# Mutating a nanobody against a PIN domain nuclease

The starting design is a 120-residue nanobody that rests all three CDR loops against a PIN domain nuclease from an Acidobacteriota bacterium.

Target sequence: MNLLLDTSPFLWYITGSVVLPERVVEAIRAPNNDVALSVVSLREILMKHRLGRLHLPEEPGIYIPQQRERHQIAPLGLHEGALTHLAKLPALHVDPFDRLLICQAIEHNLTIVTADQSIQRYPVKTFWAKAL

Starting nanobody: EVQLAESGGGLVEPGGSLRLSCAASGRTISGDLLGWGRQAPGKQRELVATIFSSGDTDYVDSVKGRFTISRDNAKNTVYLQMNSLKPEDTAVYYCNARRFEGNGKILKSWGQGTQVTVSS

Predicted starting complex, target first:
């Protein structure tokens, strides 16, 4: 699978949080999977940290790229090709970070790792835990 | 496109040492994540050592304290120093290079391998 991590799953993964289901951890670690983190998620992290809504051990502009590399997670840039999908998305929810992430997943044929059911309503592949 | 050429394999007694080298050509590998994998007869290939662009290293438990990965960016080369070798270290050893693409893909390259045999 070609996986694109949502912001929270990425943060849970690098901190070893028990909130992240073991099946999701296994998929991220699987040698046949490519895993990416969007620059959109980095921007969201920087914003939350600046607002005091996210605590990190180091400056996020240094810490996040280092943790991404250490965990073998590729960066995903944001280009015009992905942005053209934005005009075609249904008006289903308001989070601008999620809408950009969905556009990137469509453009690059990626599966979004997310528990967010709002994202699951879009015409995009998602992965979380298999149904119970 | 990168080409990876391993060398330094051979036959060694238990407790012995070998130094593997991997020369890269076709591009520089200074920005890559580099590693060594091995494939024992009848087993899947496994990564045993990784060196990150930061210089940090990571090892599987079976080789920690015995193997040391290093890189020389000026020579476009990665090394594996293997000490206190055991018969279970017998395998073909492969050099690995990983480069992040800006499109969320990871470009992965493997060398042809070098045989390491630890006699029993």
């Amino acid at each position: 699978m070609n996986l694109l991590l949502d912001t929270s799953p990425f943060l849970w993964y690098i901190t070893g949080s028990v909130v992240l289901p073991e099946r999701v951890v296994e998929a991220i670690r699987a040698p046949n999977n490519d895993v990416a983190l969007s620059v959109v998620s980095l921007r969201e992290i920087l914003m939350k940290h600046r607002l005091g809504r996210l605590h990190l051990p180091e400056e996020p502009g240094i810490y996040i790229p280092q943790q991404r590399e250490r965990h073998q997670i590729a960066p995903l840039g944001l280009h015009e090709g992905a942005l053209t999908h934005l005009a075609k998305l249904p008006a289903l929810h308001v989070d601008p970070f999620d809408r950009l992430l969905i556009c990137q997943a469509i453009e690059h044929n990626l599966t979004i790792v997310t528990a967010d059911q709002s994202i699951q309503r879009y015409p995009v592949k998602t992965f979380w835990a298999k149904a119970l | 496109e990168v080409q990876l050429a391993e060398s330094g394999g051979g036959l060694v007694e238990p407790g012995g040492s070998l130094r593997l080298s991997c020369a890269a050509s076709g591009r520089t590998i200074s920005g890559d994540l580099l590693g060594w994998g091995r494939q024992a007869p009848g087993k899947q290939r496994e990564l045993v050592a990784t060196i990150f662009s930061s210089g940090d290293t990571d090892y599987v438990d079976s080789v920690k304290g015995r193997f040391t990965i290093s890189r020389d960016n000026a020579k476009n080369t990665v090394y594996l120093q293997m000490n206190s070798l055991k018969p279970e270290d017998t395998a073909v050893y492969y050099c690995n290079a990983r480069r992040f693409e800006g499109n969320g893909k990871i470009l992965k390259s493997w060398g042809q391998g070098t045989q390491v045999t630890v006699s029993s």

Numbering is sequential along each chain, not an antibody scheme. Binder L33 (CDR1), F52 and S53 (CDR2) gather around E69 on a target helix. In CDR3, F100 lies across target E69 and Q72 through P75, R98 hydrogen-bonds to target Q72, and G102 and G104 make backbone hydrogen bonds with target G77 and P75, respectively.

None of these binders has been made or assayed; all structures and binding effects are predictions. Each mutant is compared with the parent, the best design so far.

## 1. G104T

Predicted affinity (G104T): a large decline from the parent. Binder G104 bonds backbone to backbone with target P75, whereas the threonine mutant has no reliable pose. A branched side chain may crowd this close approach or resist a bend that glycine allows.

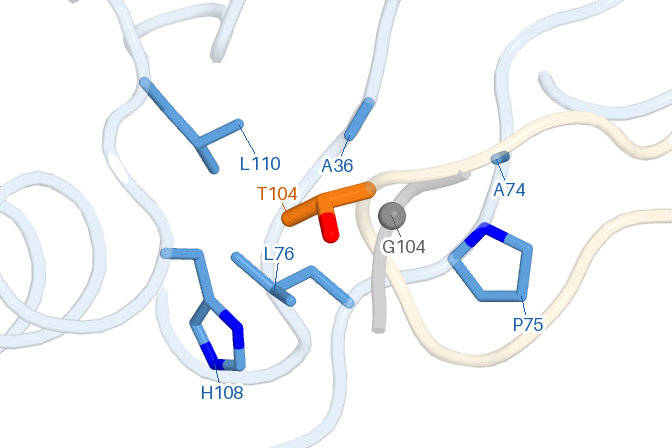
G104T overlaid on the parent's pose near target A74, P75 and L76, with the old residue gray, the new one orange and the target's blue. Only one of the repeated predictions is pictured each time, with dashes for its possible hydrogen bonds; some don't hold up in repeat predictions, and the text doesn't count them.

## 2. F100E+K105Y

The computed outcome of F100E+K105Y is a large loss of binding. Binder F100 covers a broad patch, while K105 only grazes target D34 and A74. The mutant cannot be placed with confidence. Trading a ring for a carboxylate beside acidic target E69 is a plausible cause, though the two mutations are not separated.

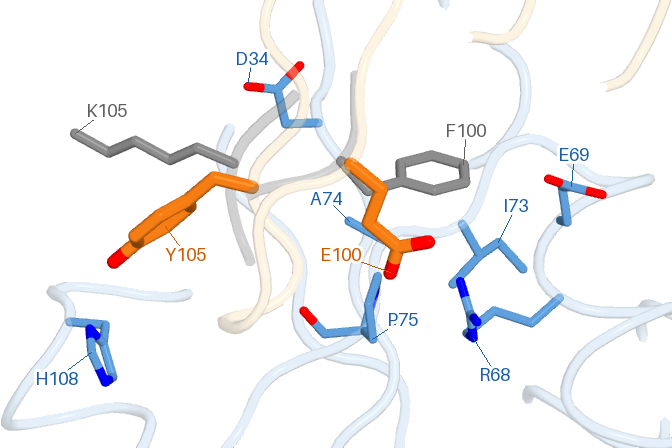
F100E+K105Y overlaid on the parent's pose near target D34, E69, I73 and P75.

## 3. F100L

Here's what F100L does to this binder: it sharply lowers predicted affinity. No dependable pose remains. Leucine is still hydrophobic, so the patch from target E69 to P75 probably needs the reach and flat face of the ring.

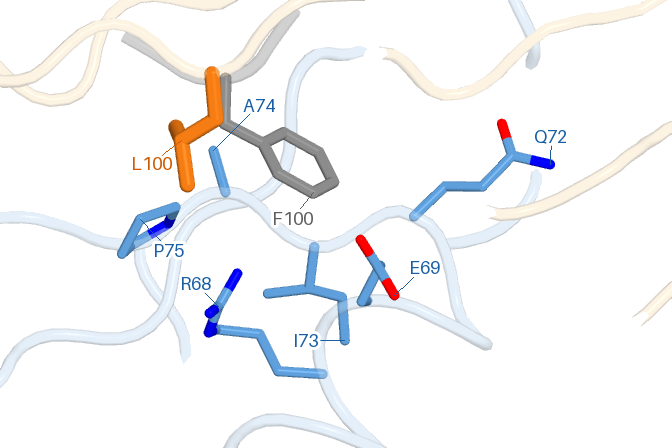
F100L overlaid on the parent's pose near target E69 and Q72 through P75.

## 4. G102R

Under G102R, modelled affinity for the target goes down. Binder G102 bonds to the backbone of target G77, but with arginine the pose becomes uncertain. That bond needs no particular side chain, so the contacts leave the cause open.

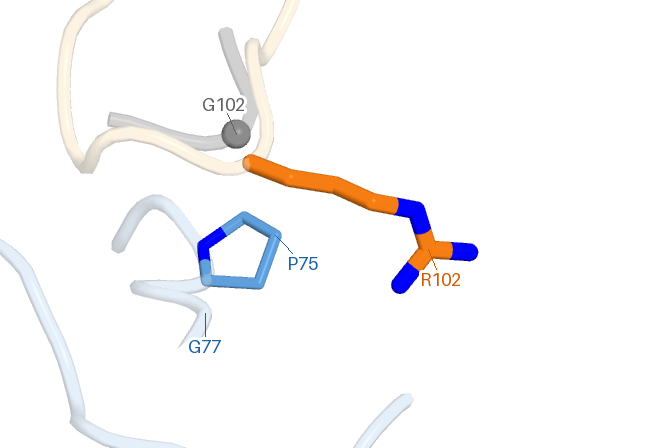
G102R beside target P75 and G77.

## 5. K108R

Predicted affinity (K108R): an improvement over the parent. In CDR3, K108 only brushes target P31. Arginine instead forms a salt bridge with target D34, on a strand, and binder I106 gains a backbone hydrogen bond to the same residue. The broad guanidinium group likely meets the carboxylate better than lysine's amine can. This mutant becomes the parent.

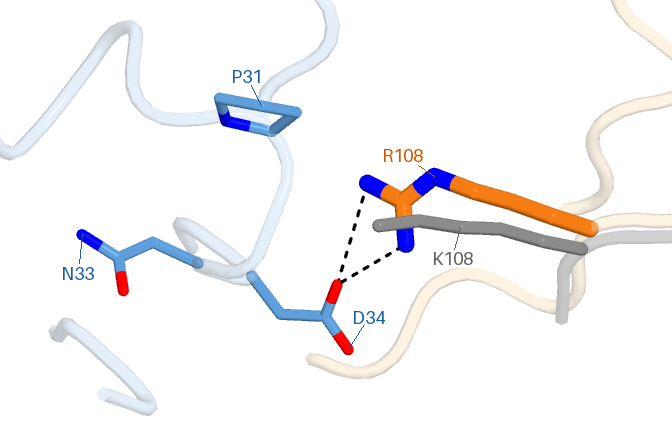
K108R beside target P31, N33 and D34.

## 6. I106T

The expected outcome of I106T is no real change in binding. Binder I106 lies against target D34 and bonds to it through the backbone, while the smaller, polar threonine just skims target D34 and A74. The isoleucine's contacts appear dispensable. The parent is kept.

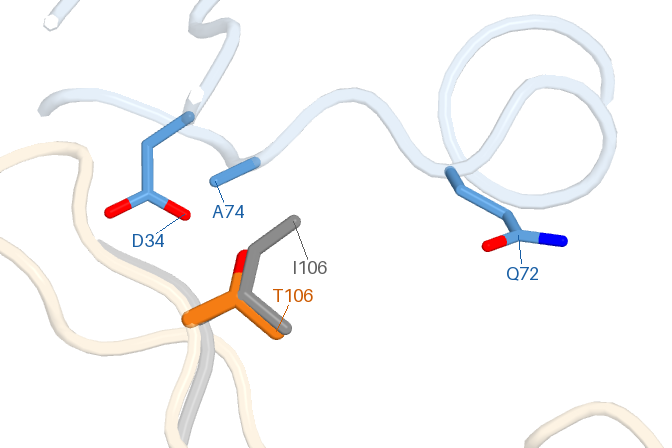
I106T near target D34, Q72 and A74.

## 7. R98Q+G104Q

R98Q+G104Q greatly lowers this binder's computed affinity. In the parent, R98 bonds to target Q72 and G104 to target P75; the mutant finds no convincing pose. Either mutation could contribute, but together with G104T this suggests little room for a side chain at binder position 104.

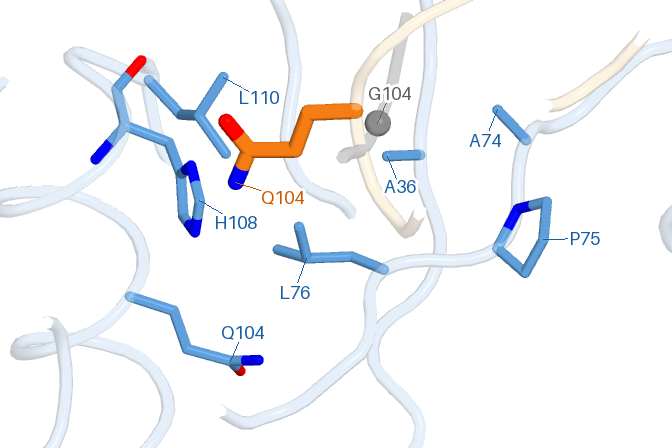
G104Q overlaid on the parent's pose near target A36, A74, P75 and L76.

## 8. R98T

Under R98T, predicted affinity holds steady. The shorter threonine gives up the hydrogen bond to target Q72 and makes no lasting contact, and binder I106 loses its backbone bond to target D34. Neither bond seems essential, which points toward G104Q as the likelier problem in mutant 7. The parent keeps R98.

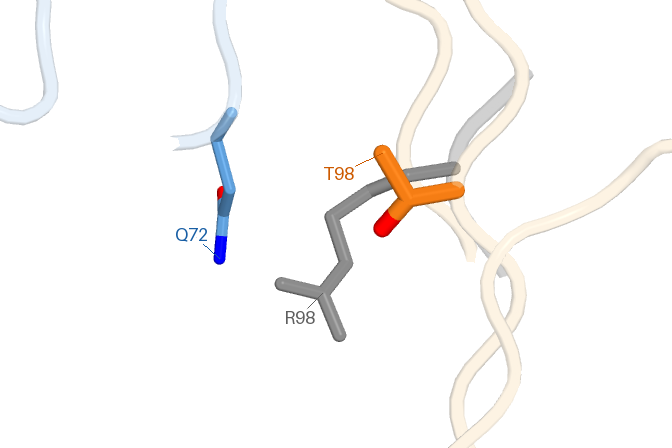
R98T near target Q72.

## 9. L33I+S54Y+G102E

Modelled affinity (L33I+S54Y+G102E): an improvement over the parent. Binder S54 hardly reaches target E69, but tyrosine lies against target Q66 and E69 and hydrogen-bonds to R70 and the Q66 backbone. Binder I33 keeps the packing on target E69, and E102 keeps the backbone bond to target G77. The bond from binder I106 to target D34 is lost.

Tyrosine, offering both a ring and a hydroxyl to the helix, is a plausible source of the gain, but no mutant isolates it. All three mutations carry forward.

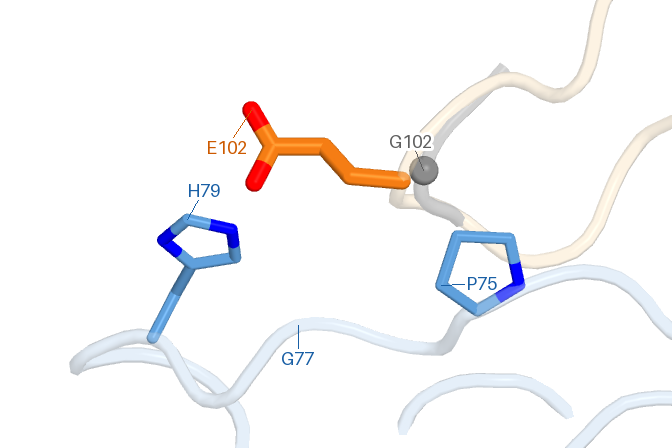
G102E beside target P75, G77 and H79.

## 10. F52Y+Y54P

The predicted outcome of F52Y+Y54P is a large loss of binding. The pose shifts: binder residue 52 leaves target E69 and R70 for Q72, P54 scarcely meets target E69, and binder I33 and S53 lose their hold on it too. New contacts from binder R98 to target D34, and from F100 to target D34 and V35, do not compensate. Proline removes the aromatic ring and may distort CDR2, though the added hydroxyl at position 52 could also matter.

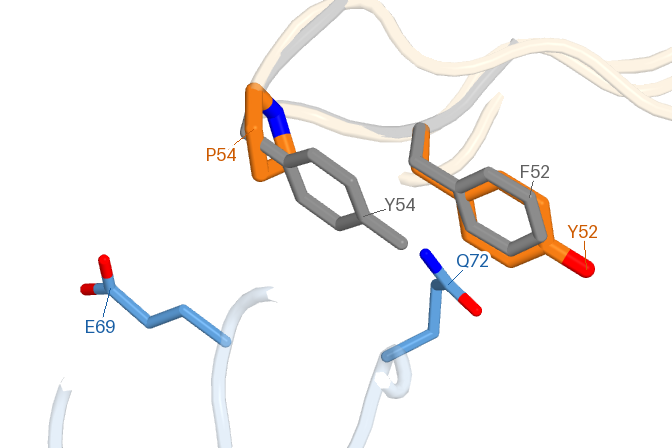
F52Y+Y54P near target E69 and Q72, with the parent overlaid on the new pose.

## 11. F100E+E102L+K105L

Here's what F100E+E102L+K105L does: it steeply lowers expected affinity. Binder E100 forms a salt bridge with target R68 and still touches P75, but it loses most of the ring's packing and puts a negative charge near target E69. Binder L102 keeps the bond to target G77 and rests on P75. Binder L105 settles against target D34, while the salt bridge from binder R108 disappears. Lost packing, repulsion and the missing bridge may all contribute.

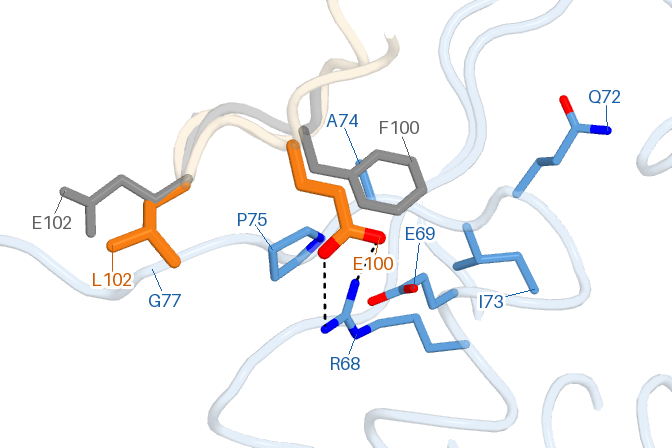
F100E+E102L near target R68, E69, P75 and G77.

## 12. I33Y+F52L+R98S

Under I33Y+F52L+R98S, computed affinity goes far down. In the parent, I33 and F52 press on target E69, F52 also meets target R70, and R98 only grazes target Q72. The mutant has no trustworthy pose. Since R98T is tolerated, extra bulk at position 33 or the missing ring at 52 is the likelier cause.

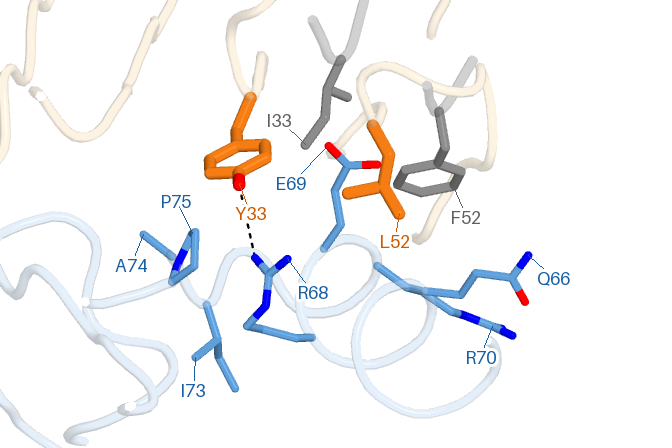
I33Y+F52L near target Q66, E69 and R70.

## 13. E102G+K105R

Predicted affinity (E102G+K105R): an improvement over the parent. The restored glycine keeps the backbone bond to target G77, and binder R105 lightly touches target D34 as well as A74. Binder I106 regains its packing and backbone bond with target D34, while Y54 loses its hydrogen bond to target R70. The mutated residues' own contacts explain little; CDR3 may simply sit better. Both mutations carry forward.

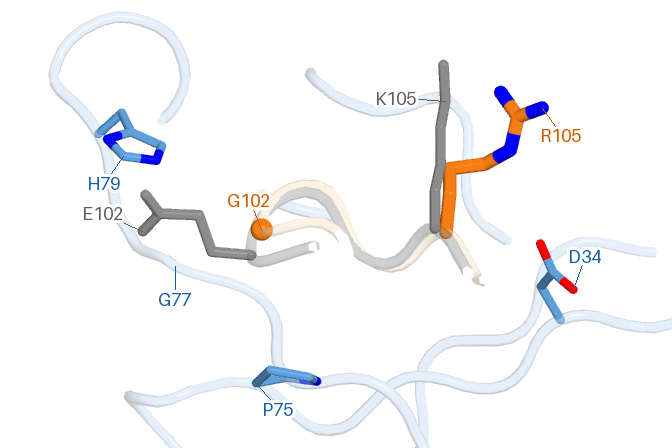
E102G+K105R near target D34, P75 and G77.

## 14. I33M+R105K+I106T

The modelled outcome of I33M+R105K+I106T is no real change in binding. Methionine meets target E69 as isoleucine does. Binder K105 gains a salt bridge with target D34 and a hydrogen bond to target N2, while T106 gives up its D34 contacts. Binder G104 picks up a backbone bond to target P75, and R98 loses its bond to target Q72. These changes may roughly cancel. The parent stays.

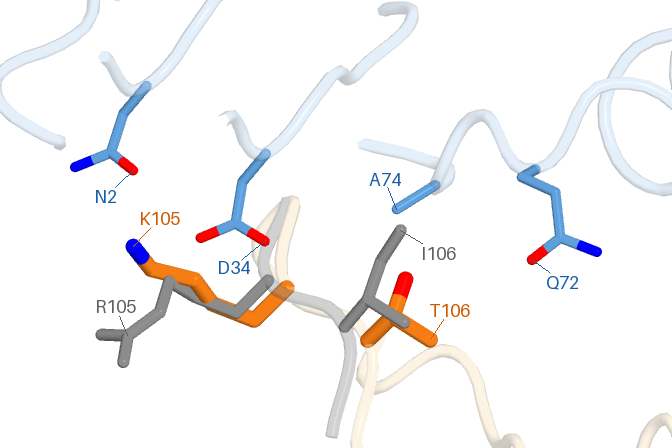
R105K+I106T near target N2, D34 and A74.

## 15. R98T+I106T

R98T+I106T leaves this binder's predicted affinity about unchanged. Binder T98 loses contact with target Q72, and T106 keeps the backbone bond to target D34 without isoleucine's packing. As with the single mutants, neither original side chain appears necessary. The parent is kept.

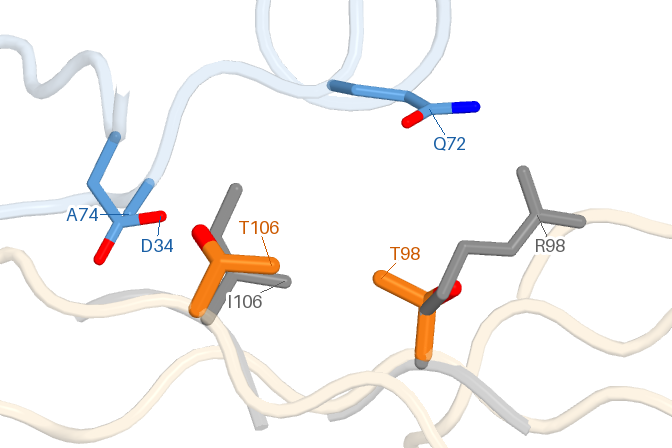
R98T+I106T near target D34, Q72 and A74.

## The final design

The best design is mutant 13, which differs from the start by L33I+S54Y+K105R+K108R. It is predicted to bind far better than the starting nanobody, with moderate confidence in the modelled interface.

Final sequence: EVQLAESGGGLVEPGGSLRLSCAASGRTISGDILGWGRQAPGKQRELVATIFSYGDTDYVDSVKGRFTISRDNAKNTVYLQMNSLKPEDTAVYYCNARRFEGNGRILRSWGQGTQVTVSS

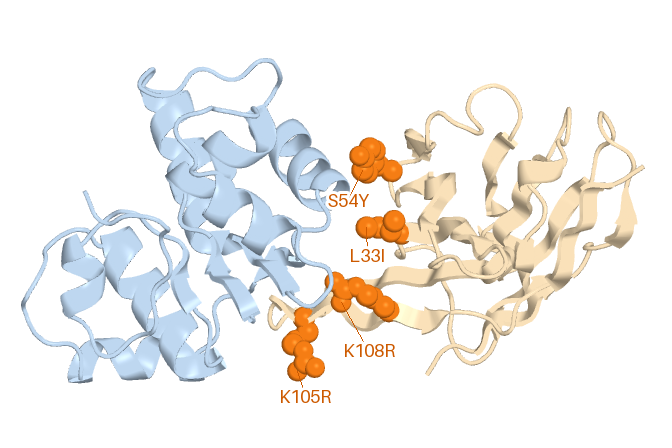
The final complex, with the target pale blue, the binder pale orange and side chains that differ from the start as orange spheres.

## What this target wants

The predictions favor phenylalanine at binder position 100, covering target E69 and Q72 through P75. Along the target helix from Q66 to R70, they favor an aliphatic residue at binder position 33 and aromatic F52 and Y54, although these preferences come from combined mutations. Binder S53 hydrogen-bonds to target E69 and binder D56 forms a salt bridge with target R70, but neither is varied here.

At target D34, arginine is favored at binder position 108. Glycine suits binder positions 102 and 104, next to the target backbone, though 102 can accommodate glutamate. Binder position 105 takes arginine or lysine, and 98 and 106 both tolerate threonine.

The predictions argue against removing the ring at binder position 100, adding a side chain at 104 or placing arginine at 102. Less directly, they also disfavor an acid facing target E69, proline at binder position 54 and disturbing the packing at 33 and 52.